Side-chain swaps in a minibinder against a ParE-like toxin

The target was a ParE-like toxin domain protein from a type II toxin-antitoxin system of Bacillales. The binding site spanned its N-terminal strand and two helices, where aromatic side chains lay among many charged ones.

Target sequence: MLRVDYLPPAEKYFKKLKDKQLKKKYFEAIREICSDPTVGDAKTGELAGIYSYDIYHQKTNYELAYRLTENDEGEIVVVMMAGTRENFYKELKRYMK

Starting binder, 76 residues: QEVYDLAVDAHRANETKEEALEDVADEIVDMFKDKSEDTVKDAFNDVKDEILEEGDRGLFAFATQLEFETLDELEQ

Backbone model:
Amino acid sequence: MLRVDYLPPAEKYFKKLKDKQLKKKYFEAIREICSDPTVGDAKTGELAGIYSYDIYHQKTNYELAYRLTENDEGEIVVVMMAGTRENFYKELKRYMK
Amino acid sequence: QEVYDLAVDAHRANETKEEALEDVADEIVDMFKDKSEDTVKDAFNDVKDEILEEGDRGLFAFATQLEFETLDELEQ
Repeated sequence: MLRVDYLPPAEKYFKKLKDKQLKKKYFEAIREICSDPTVGDAKTGELAGIYSYDIYHQKTNYELAYRLTENDEGEIVVVMMAGTRENFYKELKRYMK
Repeated sequence: QEVYDLAVDAHRANETKEEALEDVADEIVDMFKDKSEDTVKDAFNDVKDEILEEGDRGLFAFATQLEFETLDELEQ
């Protein structure tokens, strides 16, 4: 199982998230990603190197952006951002610039 | 709950997650042996919420790793 770390946008989102069931779904997804990081959708273009994982909850599509990096001990899953689909990629592109 | 205290103590003792993670996970698994996975997830959600309120980023990542290790051991 890969290790996980969080960037500030992801931590801020989870701190503000009050829907307990959605929160469980997010961490279940992160656990699955740490077991097999290829489960998400590999992005292309300006977002190359980033994966997204879709979570459907109460008729809304929520997203999780992550990437793989390597430290001295091996590969790490870095959770970059979480949120709803509408503004998600707009904000993710801004963060990458 | 005692899971939060164990996570804080382990993190403080080592600052990183090497041997302390494995030792604390074993103890937590013992606490949850007869419980469902959903009960474990609920407990760790409460722990993670408390950590995020305090603003300790290193502890948040550690608690997440601890949750996943605990769940993996319970499945085996």

All structures and binding effects described here came from prediction, and none was measured. Each mutant of the binder was compared with the template, the best design up to that point, which stayed in place unless a replacement is stated.

1. K17Y replaced a helix 2 lysine that only grazed target Arg3. The modelled interface deteriorated sharply, and no reliable binding pose emerged. So faint an original contact explained little, although the lost positive charge may have mattered.

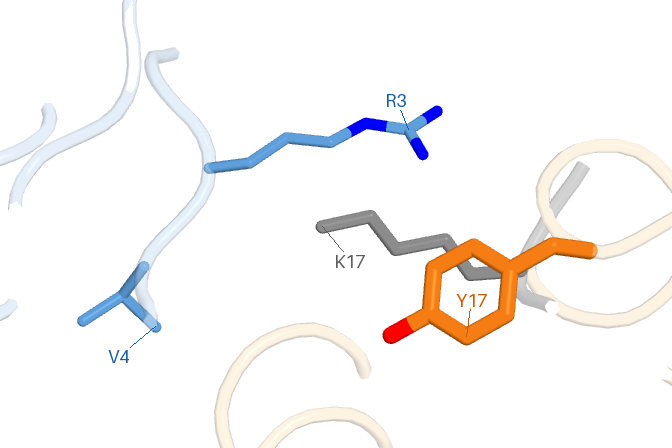
K17Y on the template's pose near target Arg3 and Val4, with the old side chain gray, the new one orange and target residues blue. Each close-up shows one of several predicted models, with close polar atoms joined by dashes; the text goes by what most predictions agree on, which may be fewer bonds.

2. D56N neutralized a loop aspartate that had no stable contact with the target. The mutant was predicted to bind far worse and could not be docked with confidence. Contacts offered no explanation; the aspartate might have supported the binder's own loop.

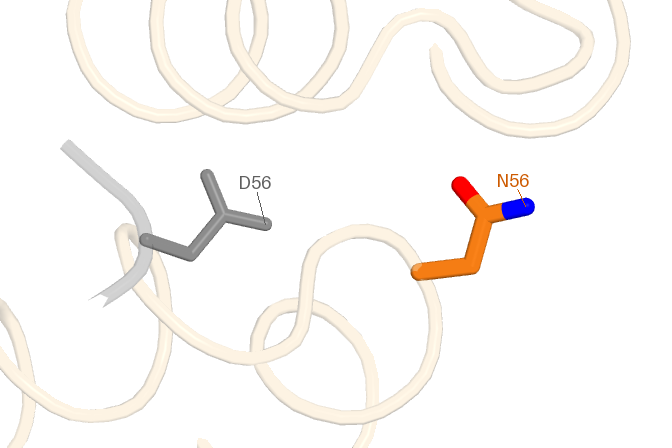
D56N on the template's pose, with no target residue close enough to draw.

3. N45P/D72E changed Asn45 in helix 3, which brushed target Lys20, Lys23, Lys24 and Phe27, and Asp72 in helix 4, which lay against target Met1 and formed a salt bridge with Arg31. The predicted effect was strongly negative, leaving no dependable pose. Proline could have disrupted the helix, but neither swap was tested alone.

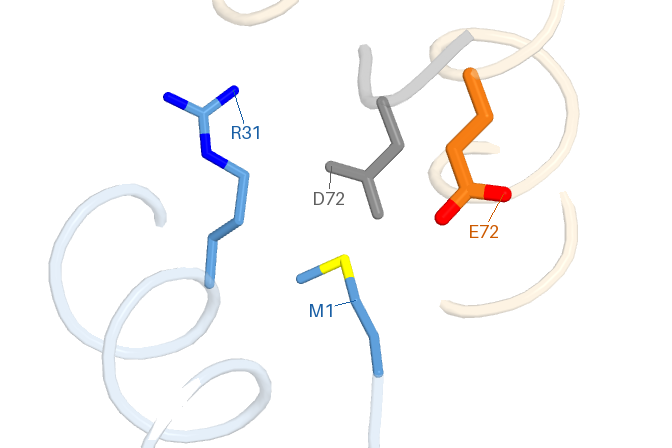
D72E with target Met1 and Arg31.

4. K48F replaced a helix 3 lysine resting against target Phe27. The modelled interface improved greatly, and this mutant became the template. Phe48 kept that contact, while binder Phe60 gained target Phe14, Thr64 gained target Phe27, and Arg57 hydrogen-bonded to the backbone of target Tyr6. A nonpolar side chain probably suited the aromatic patch better than a charge flanked by the target's own lysines.

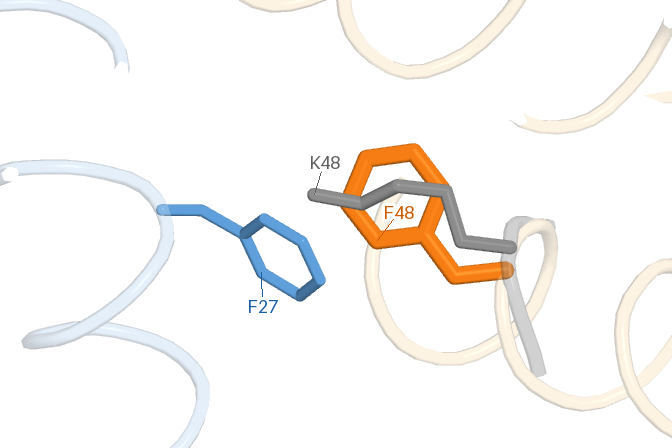
K48F with target Phe27.

5. Q65N shortened a helix 4 glutamine that hydrogen-bonded to the backbone of target Leu2 and Val4 and lay against Arg3 and Val4. The modelled interaction got weaker. Asn65 kept the Val4 hydrogen bond and the Arg3 contact but lost the bond to Leu2, suggesting that glutamine's length was needed to reach both backbone sites.

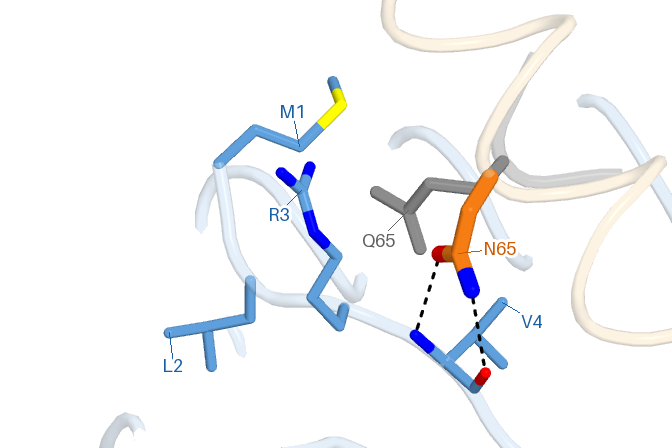
Q65N with target Met1, Leu2, Arg3 and Val4.

6. E75Y replaced a glutamate at the end of helix 4 that formed a salt bridge with target Arg31. Predicted binding was much worse. Tyr75 found no lasting partner, and binder Phe60 and Phe68 lost target Phe14 and Phe27, respectively. The charge pair may have helped hold the helix in place.

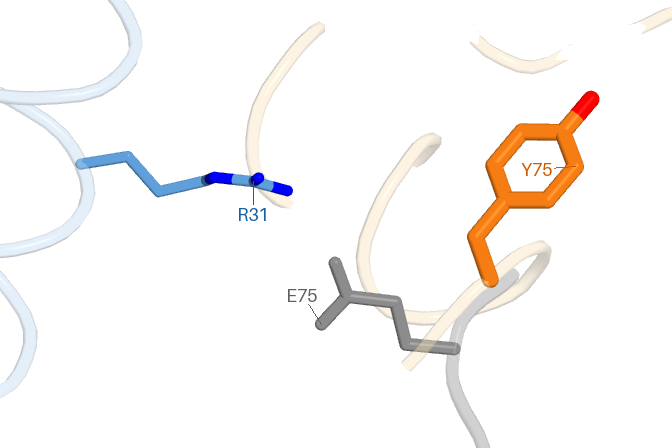
E75Y with target Arg31.

7. F60L changed a helix 4 phenylalanine nestled among target Tyr6, Phe14 and Phe27. The predicted effect was negative. Leu60 still met Tyr6 and Phe27 but no longer Phe14, so the smaller side chain apparently underfilled this aromatic pocket.

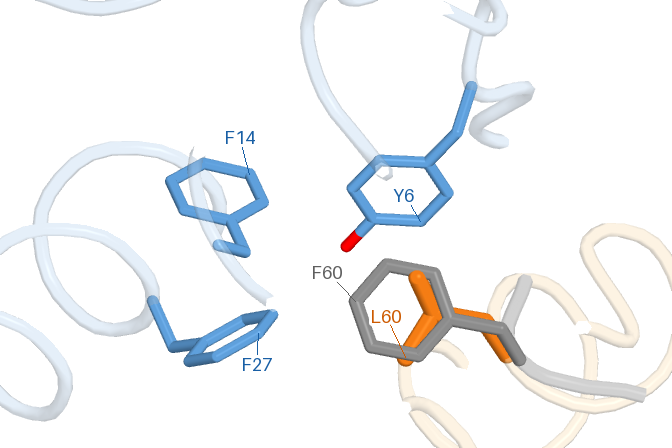
F60L with target Tyr6, Phe14 and Phe27.

8. E37L/F68Y altered Glu37 in helix 3, which had no regular target partner, and Phe68 in helix 4, which contacted target Met1, Phe27, Ile30, Arg31 and Cys34. The modelled interface deteriorated severely. Leu37 also stayed clear of the target, while Tyr68 hydrogen-bonded to the Arg31 backbone but lost Phe27. The hydroxyl may have displaced the ring, although E37L could have contributed to the decline.

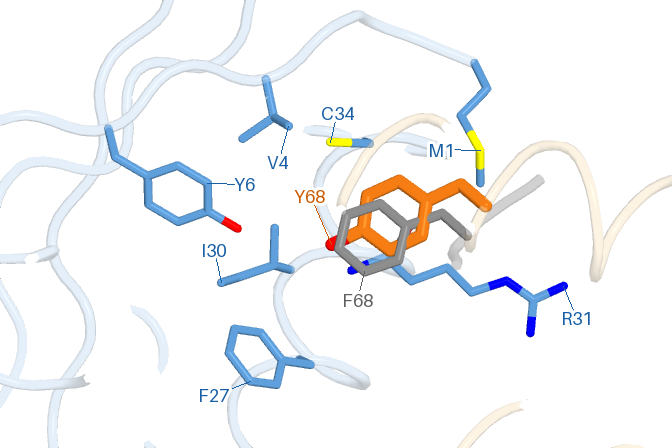
F68Y with target Met1, Phe27, Ile30, Arg31, Cys34 and nearby residues.

9. F68I put a branched aliphatic side chain in place of the ring lodged among target Met1, Phe27, Ile30, Arg31 and Cys34. This mutant was predicted to bind worse. Ile68 lost Phe27 and Ile30, which suggested that hydrophobicity was not enough without the ring's reach.

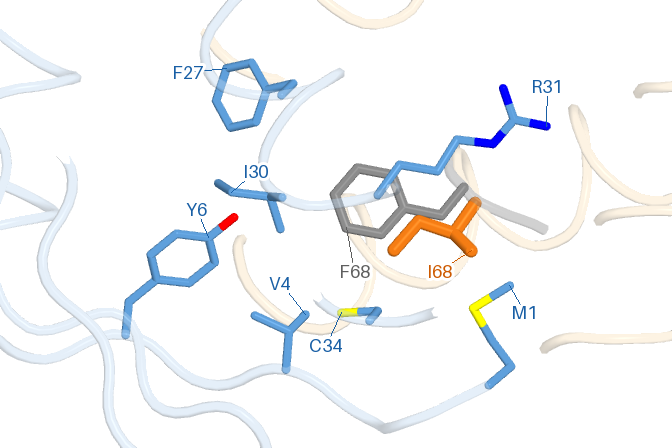
F68I with target Met1, Phe27, Ile30, Arg31, Cys34 and nearby residues.

10. F60Q/F68K made both helix 4 phenylalanines polar. The first had met target Tyr6, Phe14 and Phe27, and the second Met1, Phe27, Ile30, Arg31 and Cys34. The modelled interaction got far weaker, with no credible pose. Together the swaps probably stripped out much of the hydrophobic core of the interface.

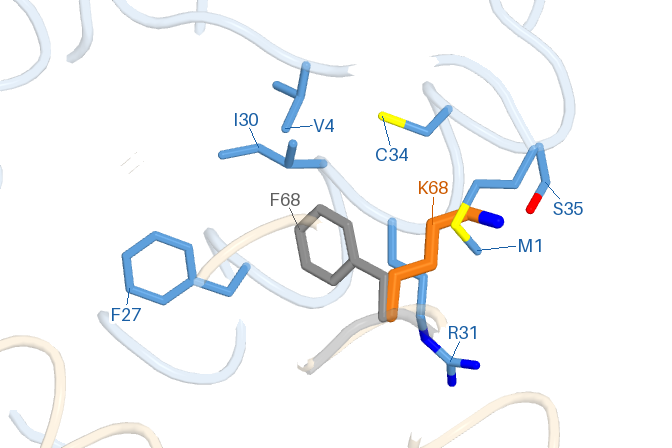
F68K on the template's pose, with target Met1, Phe27, Ile30, Arg31 and their neighbours.

11. H11Y/F48L changed His11 in helix 1, which made no consistent target contact, and Phe48, which lay against target Phe27. The predicted effect was positive, and both swaps entered the template. Tyr11 remained away from the target, and Leu48 kept Phe27. Position 48 thus did not seem to need a ring, but the unchanged contacts neither explained the gain nor showed which swap produced it.

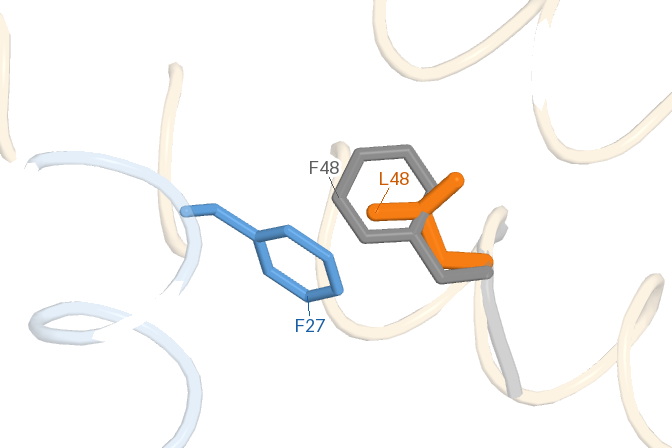
F48L with target Phe27.

12. D56S/F68L replaced Asp56, now just within reach of target Glu11, and Phe68, still touching target Met1, Phe27, Ile30, Arg31 and Cys34. The modelled interface deteriorated greatly. Ser56 had no stable partner, and Leu68 lost Phe27 and Ile30, as isoleucine had. Either swap could have been costly, since single changes at both positions had been unfavorable.

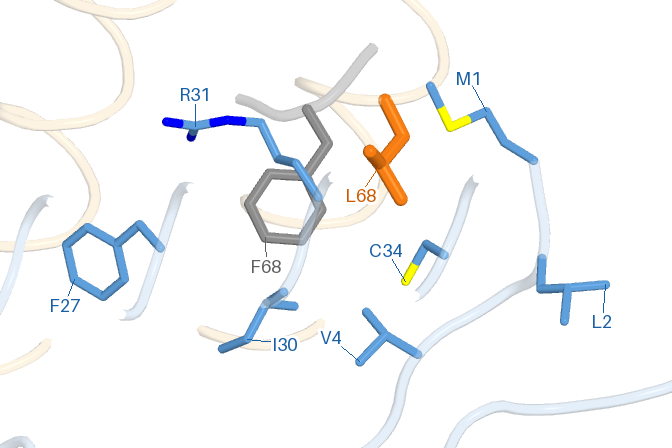
F68L with target Met1, Phe27, Ile30, Arg31, Cys34 and nearby residues.

13. N45I replaced an asparagine that hydrogen-bonded to the backbone of target Lys20. The mutant was predicted to bind far worse, and its placement on the target became uncertain. An isoleucine side chain cannot make that bond, which may have been the cause.

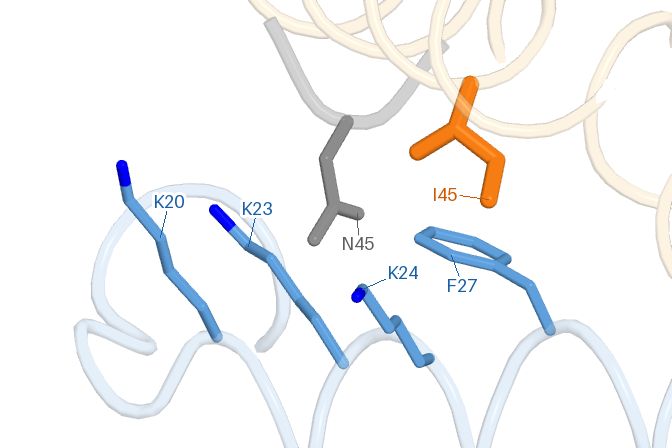
N45I on the template's pose, with target Lys20, Lys23, Lys24 and Phe27.

14. L52I/D56E changed Leu52 in helix 3, which sat against target Phe14 and Lys15, and Asp56, which skimmed target Glu11. The modelled interaction got weaker. Ile52 only brushed Lys15, Glu56 had no lasting contact, and binder Arg57 lost target Tyr6 and Pro8. Earlier branching at position 52 or a disturbed loop might have been responsible.

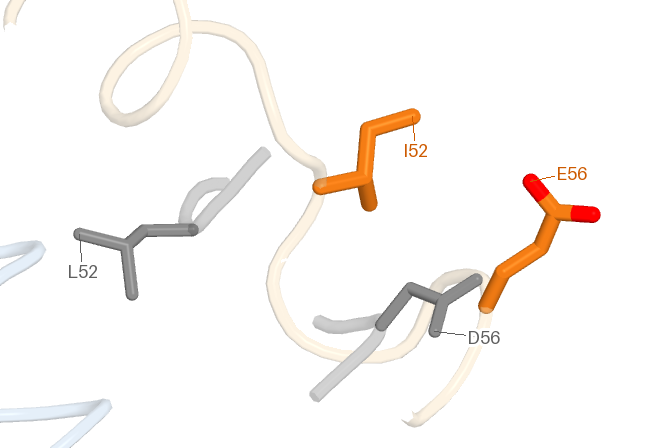
L52I/D56E, with the old binder laid onto the new pose and no target residue close enough to draw.

15. L52F/F60Y enlarged Leu52, in contact with target Phe14 and Lys15, and Phe60, in contact with target Tyr6, Phe14 and Phe27. The predicted effect was strongly negative, and no trustworthy pose was found. Two larger groups beside Phe14 could have crowded the pocket, but their effects were not separated.

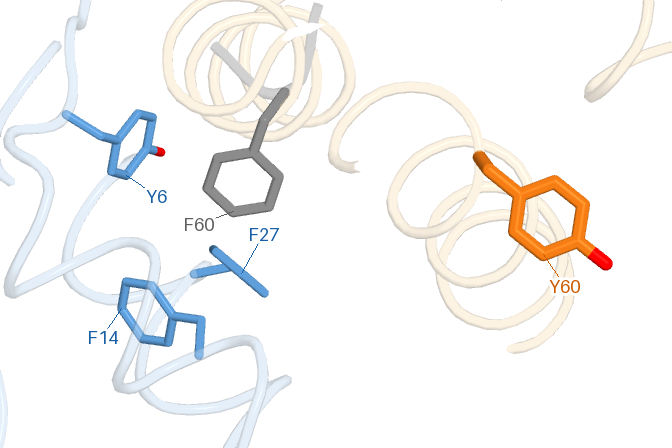
F60Y on the template's pose, with target Tyr6, Phe14 and Phe27.

16. K17R replaced a lysine that by then formed a salt bridge with target Asp5. The modelled interface improved, and the swap was carried into the template. Arg17 kept the bridge, added a hydrogen bond to the backbone of target Val4 and lay against target Arg3 despite their like charges. Its guanidinium group probably offered extra hydrogen bonding while preserving the charge that tyrosine had lacked.

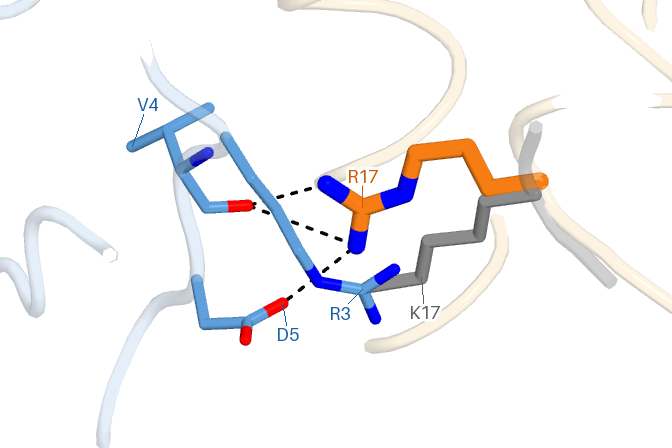
K17R with target Arg3, Val4 and Asp5.

17. N45I was applied to the updated template, where Asn45 hydrogen-bonded to the backbone of target Lys20 and also contacted Lys23. Predicted binding was much worse, again without a reliable pose. The repeated result supported the inference that this position needed its small polar amide.

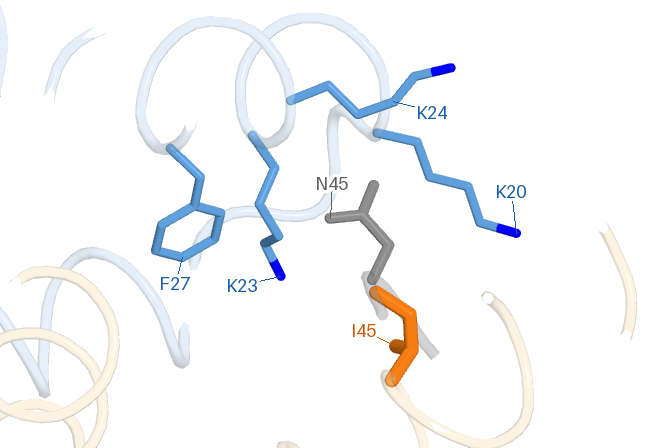
N45I on the template's pose, beside target Lys20, Lys23, Lys24 and Phe27.

The best design was mutant 16, which differed from the start by H11Y/K17R/K48L. It was predicted to bind far better than the starting binder, with a confidently modelled interface.

Final binder: QEVYDLAVDAYRANETREEALEDVADEIVDMFKDKSEDTVKDAFNDVLDEILEEGDRGLFAFATQLEFETLDELEQ

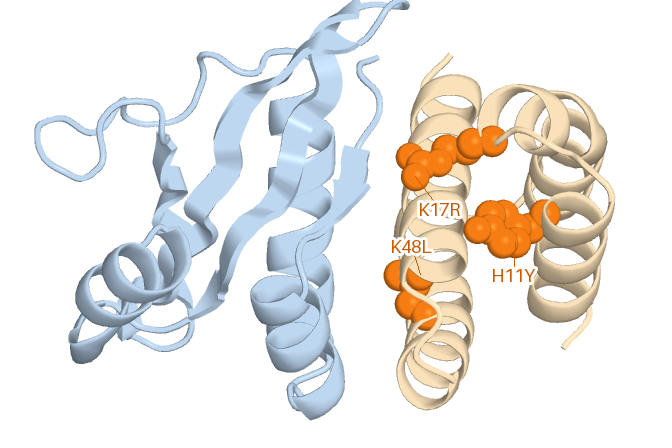
The final complex, with the target pale blue, the binder pale orange and side chains that differ from the start as orange spheres.

For this target, the predictions favored a closely fitted hydrophobic centre around its Phe27. Binder positions 60 and 68 did best with phenylalanine, one reaching target Tyr6 and Phe14 and the other Met1, Ile30 and Arg31. Position 48 preferred a nonpolar residue to lysine, and leucine at 52 covered target Phe14 and Lys15.

Around that centre, the models favored polar side chains able to reach the target's backbone: binder Arg17 to Val4, Gln65 to Leu2 and Val4, and Asn45 to Lys20. Complementary charges lined the edge, pairing binder Arg17 with target Asp5, Arg57 with Glu11, and Asp72 and Glu75 with Arg31. Acidic residues in the binder's helix 3 met target Lys23 and Lys24, although these pairs and Arg57 were never varied.

The predictions argued against shrinking either phenylalanine, shortening Gln65, placing isoleucine at 45 or tyrosine at 17 or 75, and replacing Asp56, despite its minimal contact with the target. Polar or larger residues in the hydrophobic centre were also disfavored, though that evidence came only from paired swaps.